The target was an HNH domain-containing protein from Peptoniphilus: MKERAECEICGRYDYLEEHHLIPGIANRKLSDKYKLRINVCRACHNKIHNEKELMNWSKKRGQKLFERKHSREEFIKVFGMSYL

The starting antibody Fv, with its heavy (H:) and light (L:) chains each numbered sequentially, was: VH: QVQLVQSGAEVKKPGASVKVSCKASGYSSLDISINWVRQATGQGLEWMGWIIPLFGLAGYAQKFQGRVTMTRNTSISTAYMELSSLRSEDTAVYYCARGNEERRHHSYAYWGQGTTVTVSS VL: QSVLTQPPSVSAAPGQKVTISCSGSSSLIGANDVSWYQQLPGTAPKLLIYDNNKRPSGIPDRFSGSKSGTSATLGITGLQTGDEADYYCGTFDESGGGFTVFGGGTKLTVL

The two are predicted to dock like this:
Amino acid sequence: MKERAECEICGRYDYLEEHHLIPGIANRKLSDKYKLRINVCRACHNKIHNEKELMNWSKKRGQKLFERKHSREEFIKVFGMSYL
Amino acid sequence: QVQLVQSGAEVKKPGASVKVSCKASGYSSLDISINWVRQATGQGLEWMGWIIPLFGLAGYAQKFQGRVTMTRNTSISTAYMELSSLRSEDTAVYYCARGNEERRHHSYAYWGQGTTVTVSS
Amino acid sequence: QSVLTQPPSVSAAPGQKVTISCSGSSSLIGANDVSWYQQLPGTAPKLLIYDNNKRPSGIPDRFSGSKSGTSATLGITGLQTGDEADYYCGTFDESGGGFTVFGGGTKLTVL
């Protein structure tokens, strides 16, 4: 059963959806492997998928999160490019 | 170091509106919400609402629903709070505030200098 | 009354210790992290403590925070005349769809 929690983008207490920061069929599994996921309210999640600027922000945030434990060279090896 | 710089003091009559600006300078993230907090003379802090500049999403305290609008202009890193139908009880110092990367919401590491709004007939 | 309760005032002499309490419900302080703010006369609030007990860079360790059950406490040791200010707790209120709530404030007088 879903519980309400704090949206990682807006801070609003709401029902949340899991967003893979770097989307795509192959990248979804990699985002799962490297835990590049955030829990967000539907309003924030919809904006990410409907606006190029926010999707670009999502990919950059995913790379920044990855690079807390890994190198940029490693990111490019895994994901094929750098968004930063 | 993030700095929040607000617009200057305002004197308004009852029934008017006021729009206060908050410009973020230095190293600032557009995806962290700008929050508005007011304080009447001799009173405590009262949270009014938030806006996330990058997302353009805003939320308001129930008390201010219908009277407050929060907007932004991301190209100049500026957030705005507009309060309409002003009453003498709205006389206060209005602050903008935001979190940091370690605690992005509901804890405010950076505060503007405050904008005094006086509502008098 | 406010959803977060603080004593209206406290006082102590220079060099002494004081504590300031902040009490709320289980859905406030019980469920959520507490922050503390110092407001010197005529200035904006300044964050002293976040996440119950963490100090931002630049805050001396004579300021401390703790939380137990539905009560949070700000501790100040080695009191200085410059500590004379108003102190506010703040937390996340789940019940209203998620927003910040502040305590009523505590005036600290250093005698």
């Amino acid at each position: 059963m879903k519980e309400r929690a704090e949206c990682e983008i807006c801070g609003r207490y709401d029902y949340l959806e899991e967003h893979h920061l770097i989307p795509g069929i192959a990248n979804r599994k990699l985002s799962d492997k490297y835990k590049l996921r955030i829990n967000v309210c539907r309003a924030c999640h919809n904006k990410i998928h409907n606006e190029k600027e926010l999707m670009n922000w999502s990919k950059k945030r995913g790379q920044k999160l990855f690079e807390r434990k890994h190198s940029r060279e490693e990111f490019i090896k895994v994901f094929g490019m750098s968004y930063l | 170091q993030v700095q929040l710089v607000q617009s200057g003091a305002e004197v308004k009559k009852p029934g008017a509106s006021v729009k206060v600006s908050c410009k973020a300078s230095g190293y600032s993230s557009l995806d962290i919400s700008i929050n508005w907090v007011r304080q009447a003379t001799g009173q405590g802090l009262e949270w009014m609402g938030w806006i996330i500049p990058l997302f353009g999403l805003a939320g308001y305290a129930q008390k201010f629903q219908g009277r407050v609008t929060m907007t932004r202009n991301t190209s100049i890193s500026t957030a705005y709070m507009e309060l309409s139908s002003l009453r003498s009880e709205d006389t206060a110092v209005y602050y903008c505030a935001r979190g940091n990367e370690e605690r992005r919401h509901h804890s405010y590491a950076y505060w503007g200098q405050g904008t005094t709004v006086t509502v008098s007939s | 009354q406010s959803v977060l309760t603080q004593p209206p005032s406290v006082s102590a002499a220079p060099g002494q210790k004081v504590t300031i309490s902040c009490s709320g419900s289980s859905s406030l302080i019980g469920a959520n992290d507490v922050s503390w703010y110092q407001q010197l006369p005529g200035t904006a609030p300044k964050l002293l403590i976040y996440d119950n007990n963490k100090r931002p860079s630049g805050i001396p360790d004579r300021f401390s925070g703790s939380k137990s059950g539905t009560s949070a406490t700000l501790g100040i040791t080695g009191l200085q005349t410059g500590d004379e200010a108003d102190y506010y707790c703040g937390t996340f209120d789940e019940s209203g769809g998620g927003f910040t709530v502040f305590g009523g404030g505590t005036k600290l007088t250093v005698l």

All structures and binding changes described here were computational predictions, not experimental observations.

## Mutant 1: H:Leu54

The first mutation was H:leucine 54 to tyrosine. In the starting design, the initial baseline, this CDR-H2 leucine lay against the target's helical residues Glu53, Leu54 and Trp57. Versus the baseline, the mutant was predicted to bind worse. Tyrosine kept only Trp57, and the antibody shifted, gaining CDR-H3 contacts while H:Trp50, H:Ile52 and H:Phe55 lost some of theirs. The ring probably fitted poorly.

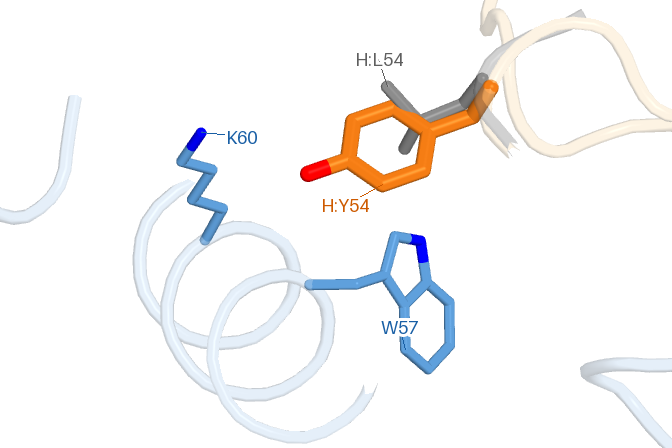
H:leucine 54 (gray, overlaid on the new pose) to tyrosine (orange), with target Trp57 and Lys60 (blue). The close-ups each come from a single predicted structure, whose polar contacts are dashed; the text follows the consensus of the predictions, so the two can differ.

## Mutant 2: H:Ile52

H:isoleucine 52 to phenylalanine altered a CDR-H2 residue resting on Ile9 and Cys10 in a target loop. Computed binding was essentially unaltered, and isoleucine stayed. The ring touched the same pair, suggesting that extra bulk was tolerated but unrewarded.

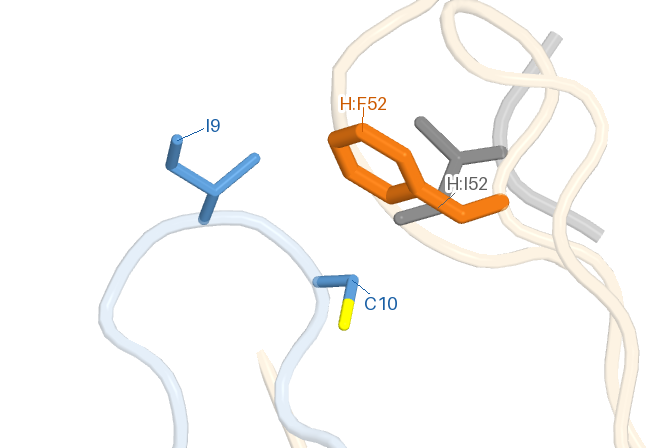
H:isoleucine 52 to phenylalanine, with target Ile9 and Cys10.

## Mutant 3: H:Phe55 and H:His105

H:phenylalanine 55 to aspartate was paired with H:histidine 105 to valine. The phenylalanine nestled among target Ile9, Lys47, Ile48, Leu54 and Trp57, its backbone hydrogen-bonded to Lys47. The CDR-H3 histidine touched target Glu6, Cys10 and Gly11 and hydrogen-bonded to the Ile9 backbone.

Incorporating both was predicted to reduce affinity greatly, and neither was kept. The mutant could not be placed reliably. A charge in a hydrophobic patch and the loss of a polar side chain were both plausible, inseparable costs.

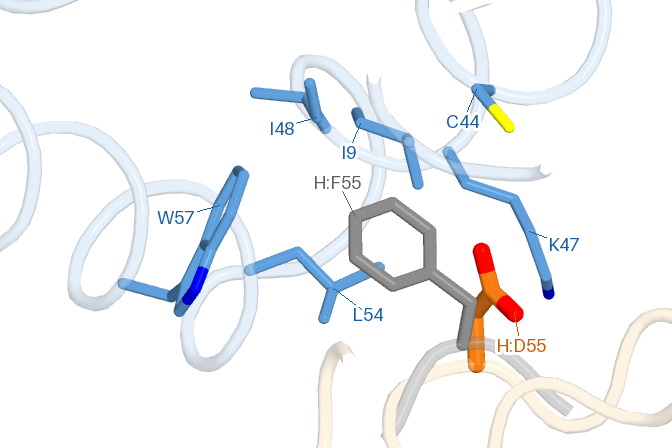
H:phenylalanine 55 to aspartate, overlaid on the earlier pose, with target Ile9, Cys44, Lys47, Ile48, Leu54 and Trp57.

## Mutant 4: H:Asp31 and H:Arg104

H:aspartate 31 to asparagine accompanied H:arginine 104 to glutamate. The CDR-H1 aspartate touched and hydrogen-bonded to target Trp57, while the CDR-H3 arginine sat near the like-charged target Arg61. If tested, the pair would be expected to trail the baseline, so it was dropped. Reversing a repulsive charge looked favorable in principle, but no dependable structure emerged to explain the result.

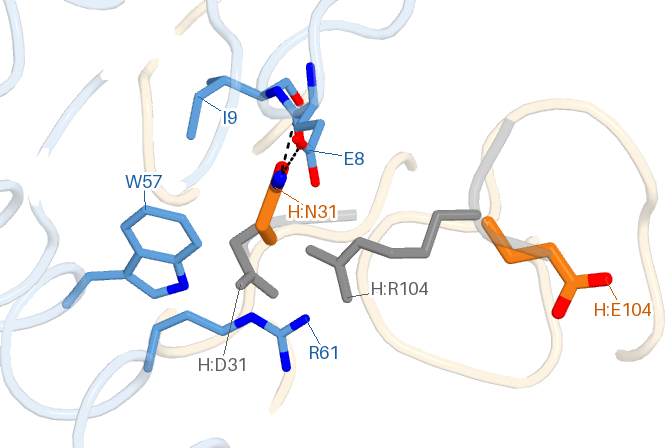
H:aspartate 31 to asparagine and H:arginine 104 to glutamate, with target Glu8, Ile9, Trp57 and Arg61.

## Mutant 5: H:Asp31

H:aspartate 31 to threonine changed only the hydrogen-bond partner of target Trp57. This made for a worse predicted binder and was set aside. Threonine still touched the indole without bonding to it, and L:Gly97 lost its backbone hydrogen bond to target Tyr13. The carboxylate was probably the better acceptor for the indole NH.

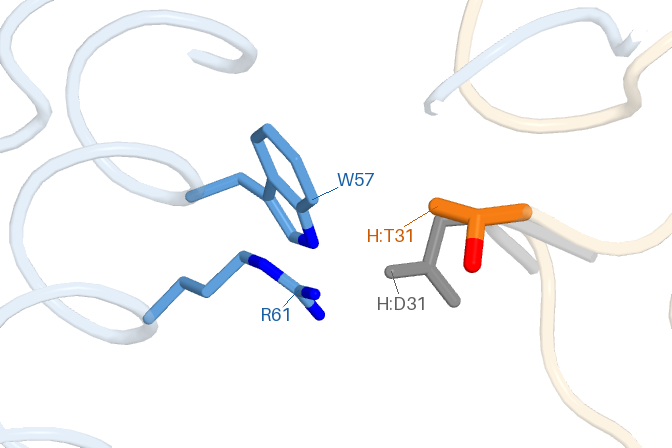
H:aspartate 31 to threonine, with target Trp57 and Arg61.

## Mutant 6: L:Glu94

L:glutamate 94 to arginine reversed the charge of a CDR-L3 residue lying against Tyr13 on a target strand. In the model this seemed to help binding, and the mutant became the baseline. Arginine preserved the packing and added a hydrogen bond to Tyr13, its long stem and polar tip apparently suiting the phenol.

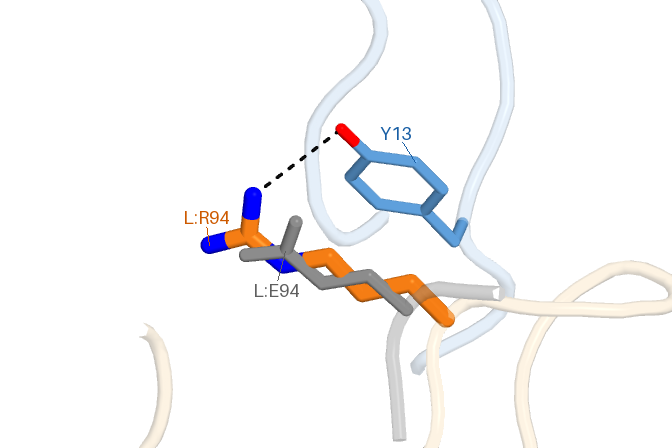
L:glutamate 94 to arginine, with target Tyr13.

## Mutant 7: H:Asp31

H:aspartate 31 to threonine recurred with L:Arg94 in place, again replacing the residue bonded to target Trp57. Predicted binding was worse than for the baseline, which stood. The hydrogen bond disappeared, a likely cost, although packing on Trp57 remained. CDR-H2 contacts also rearranged, with H:Ile52 leaving target Ile9.

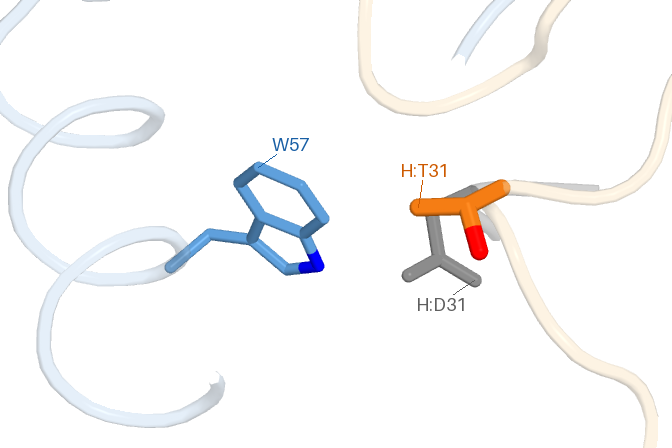
H:aspartate 31 to threonine, with target Trp57.

## Mutant 8: L:Arg94

L:arginine 94 to phenylalanine replaced the side chain that both touched and hydrogen-bonded to target Tyr13. Computed binding was weaker, and arginine stayed. Phenylalanine offered packing alone, which apparently could not substitute for a charged, polar group, even though H:Asp31 gained a salt bridge to target Arg61.

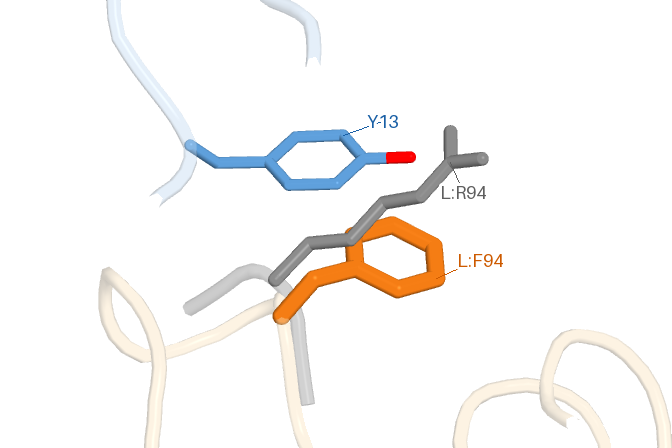
L:arginine 94 to phenylalanine, with target Tyr13.

## Mutant 9: H:Ile52

H:isoleucine 52 to valine trimmed one carbon from the residue covering target Ile9 and Cys10. Incorporating it was predicted to boost affinity, and it joined the baseline. Valine kept both contacts. Elsewhere, H:Leu57 reached target Ala43, H:Leu54 left target Glu53, and H:Glu101 formed salt bridges with target Arg61 and Arg68. The benefit may have been indirect, with the smaller residue letting the loops settle differently.

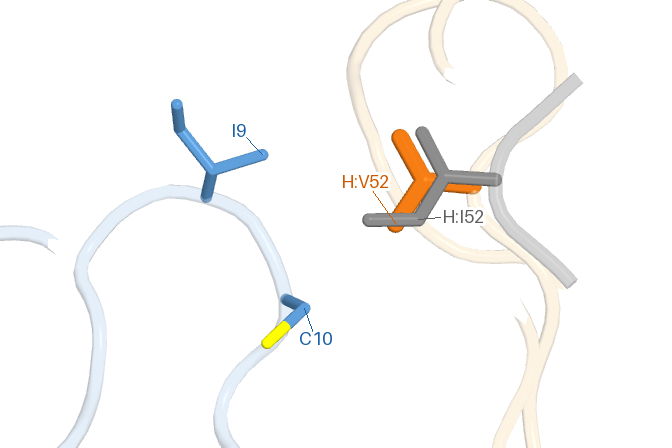
H:isoleucine 52 to valine, with target Ile9 and Cys10.

## Mutant 10: H:Leu57 and H:Glu101

H:leucine 57 to phenylalanine came with H:glutamate 101 to aspartate. The leucine rested on the target's helical Ala43, Cys44 and Lys47, and the glutamate paired with target Arg61 and Arg68. In a test, this mutant would be expected to fall behind the baseline, and it was not retained. Phenylalanine kept the same partners, whereas aspartate made no stable contact. The shorter acid may have fallen out of reach, though neither mutation was examined alone.

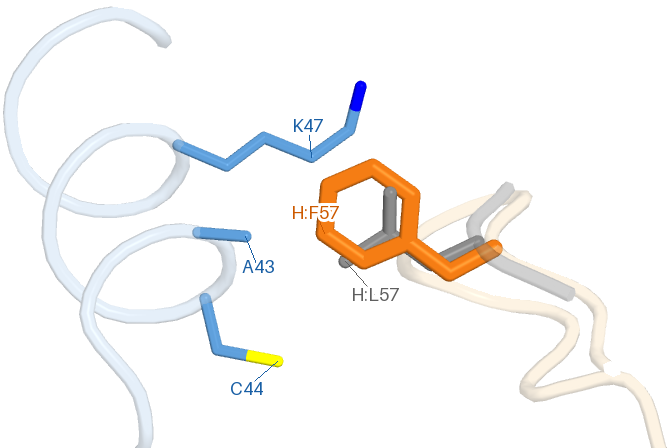
H:leucine 57 to phenylalanine, with target Ala43, Cys44 and Lys47.

## Mutant 11: H:Asp31

H:aspartate 31 to threonine, beside target Trp57, was next applied to the baseline carrying H:Val52. It made for a far worse predicted binder and was discarded. Threonine again touched Trp57 without a hydrogen bond. The H:Glu101 salt bridges and a bond from H:His105 to the target Glu8 backbone also vanished, perhaps explaining the larger penalty.

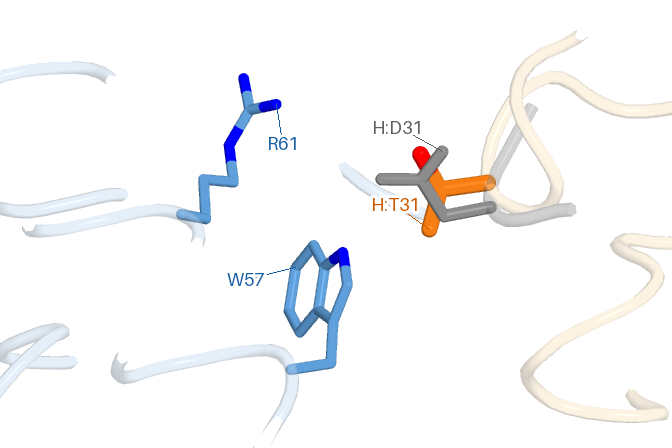
H:aspartate 31 to threonine, with target Trp57 and Arg61.

## Mutant 12: H:Leu57 and L:Gly97

H:leucine 57 to isoleucine was combined with L:glycine 97 to aspartate. The leucine covered target Ala43, Cys44 and Lys47, and the glycine shared a backbone-to-backbone hydrogen bond with target Tyr13. Together they seemed to help modelled binding, and both entered the baseline. Each position kept its contacts, while the L:Gly96 backbone gained a hydrogen bond to target Arg4 and H:Glu101 lost its salt bridges. A snugger fit on the helix or a stiffer CDR-L3 could have contributed, but neither mutation could be credited separately.

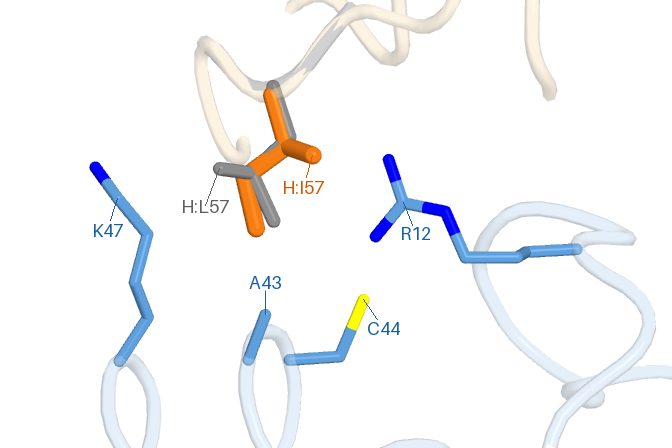
H:leucine 57 to isoleucine, with target Arg12, Ala43, Cys44 and Lys47.

## Mutant 13: H:Leu54

H:leucine 54 to phenylalanine enlarged a residue then touching target Leu54 and Trp57. Versus the baseline, it was predicted to bind worse, and leucine stayed. The unchanged contacts offered no explanation, though the earlier tyrosine result also suggested that aromatic rings suited this site poorly.

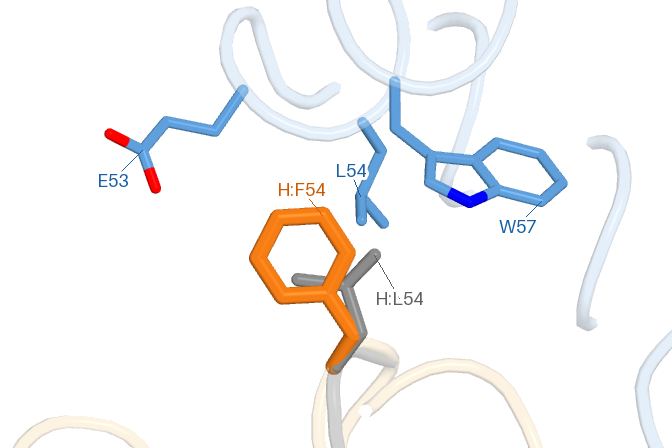
H:leucine 54 to phenylalanine, with target Glu53, Leu54 and Trp57.

## Mutant 14: L:Arg94

L:arginine 94 to tyrosine replaced a residue that, in this baseline, touched target Tyr13 without a hydrogen bond. Computed binding was weaker, and arginine was retained. Tyrosine made the same contact, so arginine's advantage may have involved charge or flexibility as well as hydrogen bonding.

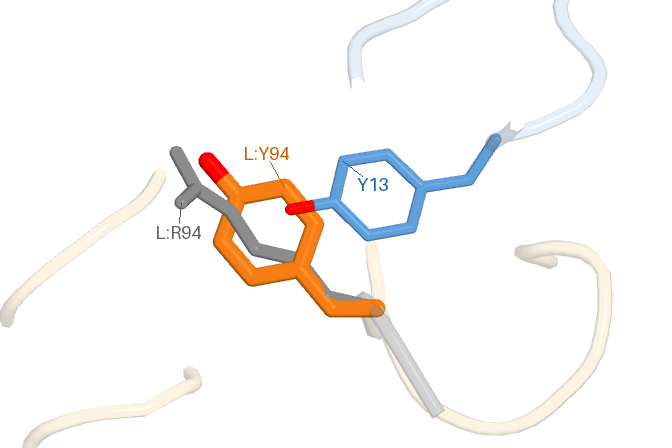
L:arginine 94 to tyrosine, with target Tyr13.

## Mutant 15: H:Asp31

H:aspartate 31 to leucine removed a carboxylate that by then bonded to target Trp57 and paired with target Arg61. Incorporating it was predicted to reduce affinity, and the baseline stood. Leucine kept only the packing on Trp57, and H:Val52 lost target Ile9. New hydrogen bonds from L:Arg94 to target Arg4 and Tyr13 apparently did not compensate.

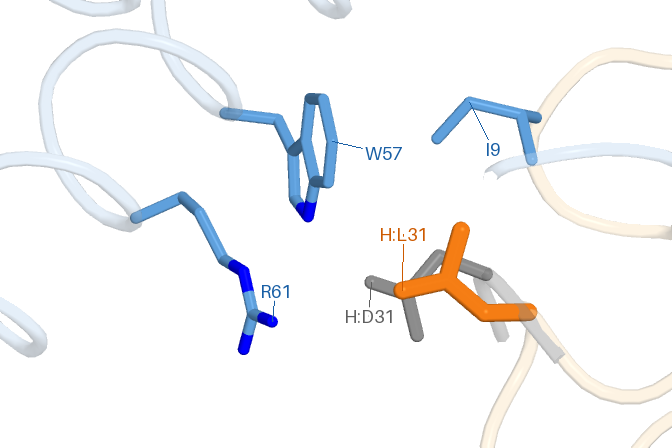
H:aspartate 31 to leucine, with target Ile9, Trp57 and Arg61.

## Mutant 16: H:His105

H:histidine 105 to asparagine changed a residue touching target Cys10 and Gly11 and bonded to the Glu8 backbone. If tested, it would be expected to come out about level with the baseline, and histidine stayed. Asparagine touched only Gly11, but H:Glu101 regained a salt bridge to target Arg61 and H:His106 met target Glu6, possibly offsetting the loss.

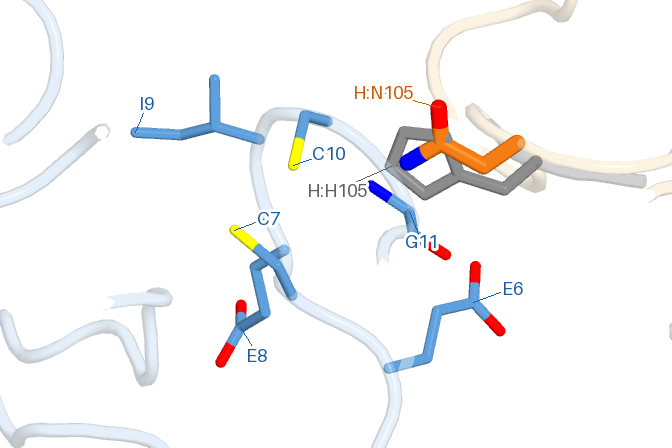
H:histidine 105 to asparagine, with target Glu6 through Gly11.

## The resulting design

Mutant 12 was best overall, with far better predicted binding than the start. It carried H:Val52, H:Ile57, L:Arg94 and L:Asp97, and its interface was modelled with confidence.

Its sequence was: VH: QVQLVQSGAEVKKPGASVKVSCKASGYSSLDISINWVRQATGQGLEWMGWIVPLFGIAGYAQKFQGRVTMTRNTSISTAYMELSSLRSEDTAVYYCARGNEERRHHSYAYWGQGTTVTVSS VL: QSVLTQPPSVSAAPGQKVTISCSGSSSLIGANDVSWYQQLPGTAPKLLIYDNNKRPSGIPDRFSGSKSGTSATLGITGLQTGDEADYYCGTFDRSGDGFTVFGGGTKLTVL

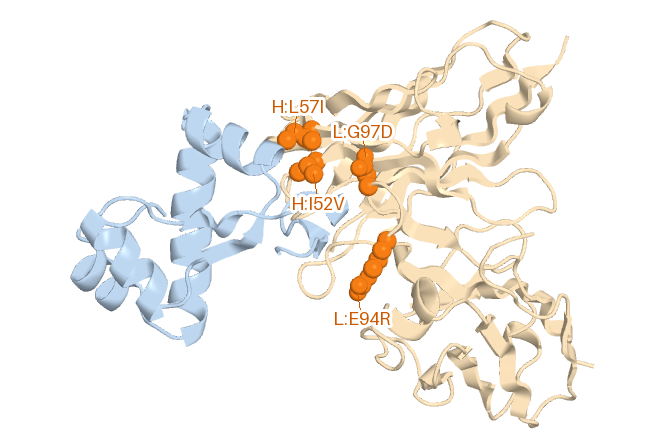
The final complex, with the target pale blue, the antibody pale orange and side chains differing from the start as orange spheres.

The predictions favored a hydrophobic CDR-H2 of closely matched size. H:Phe55 lay at the center of the patch around target Ile9, Ile48, Leu54 and Trp57, flanked by aliphatic H:Val52, H:Leu54 and H:Ile57, while the unvaried H:Trp50 covered target Cys10 and Arg12. Around this core, they favored a carboxylate at H:31, facing target Trp57 and Arg61, and arginine at L:94 against target Tyr13, whose backbone bonded to that of L:Asp97. H:105 accepted either histidine or asparagine.

The predictions argued against threonine or leucine at H:31 and against phenylalanine or tyrosine at H:54 or L:94. Aspartate at H:55 with valine at H:105 was strongly disfavored, although only as a pair. Extra salt bridges were no guarantee of better predicted binding, since those of H:Glu101 appeared in both better and worse mutants and were absent from the best.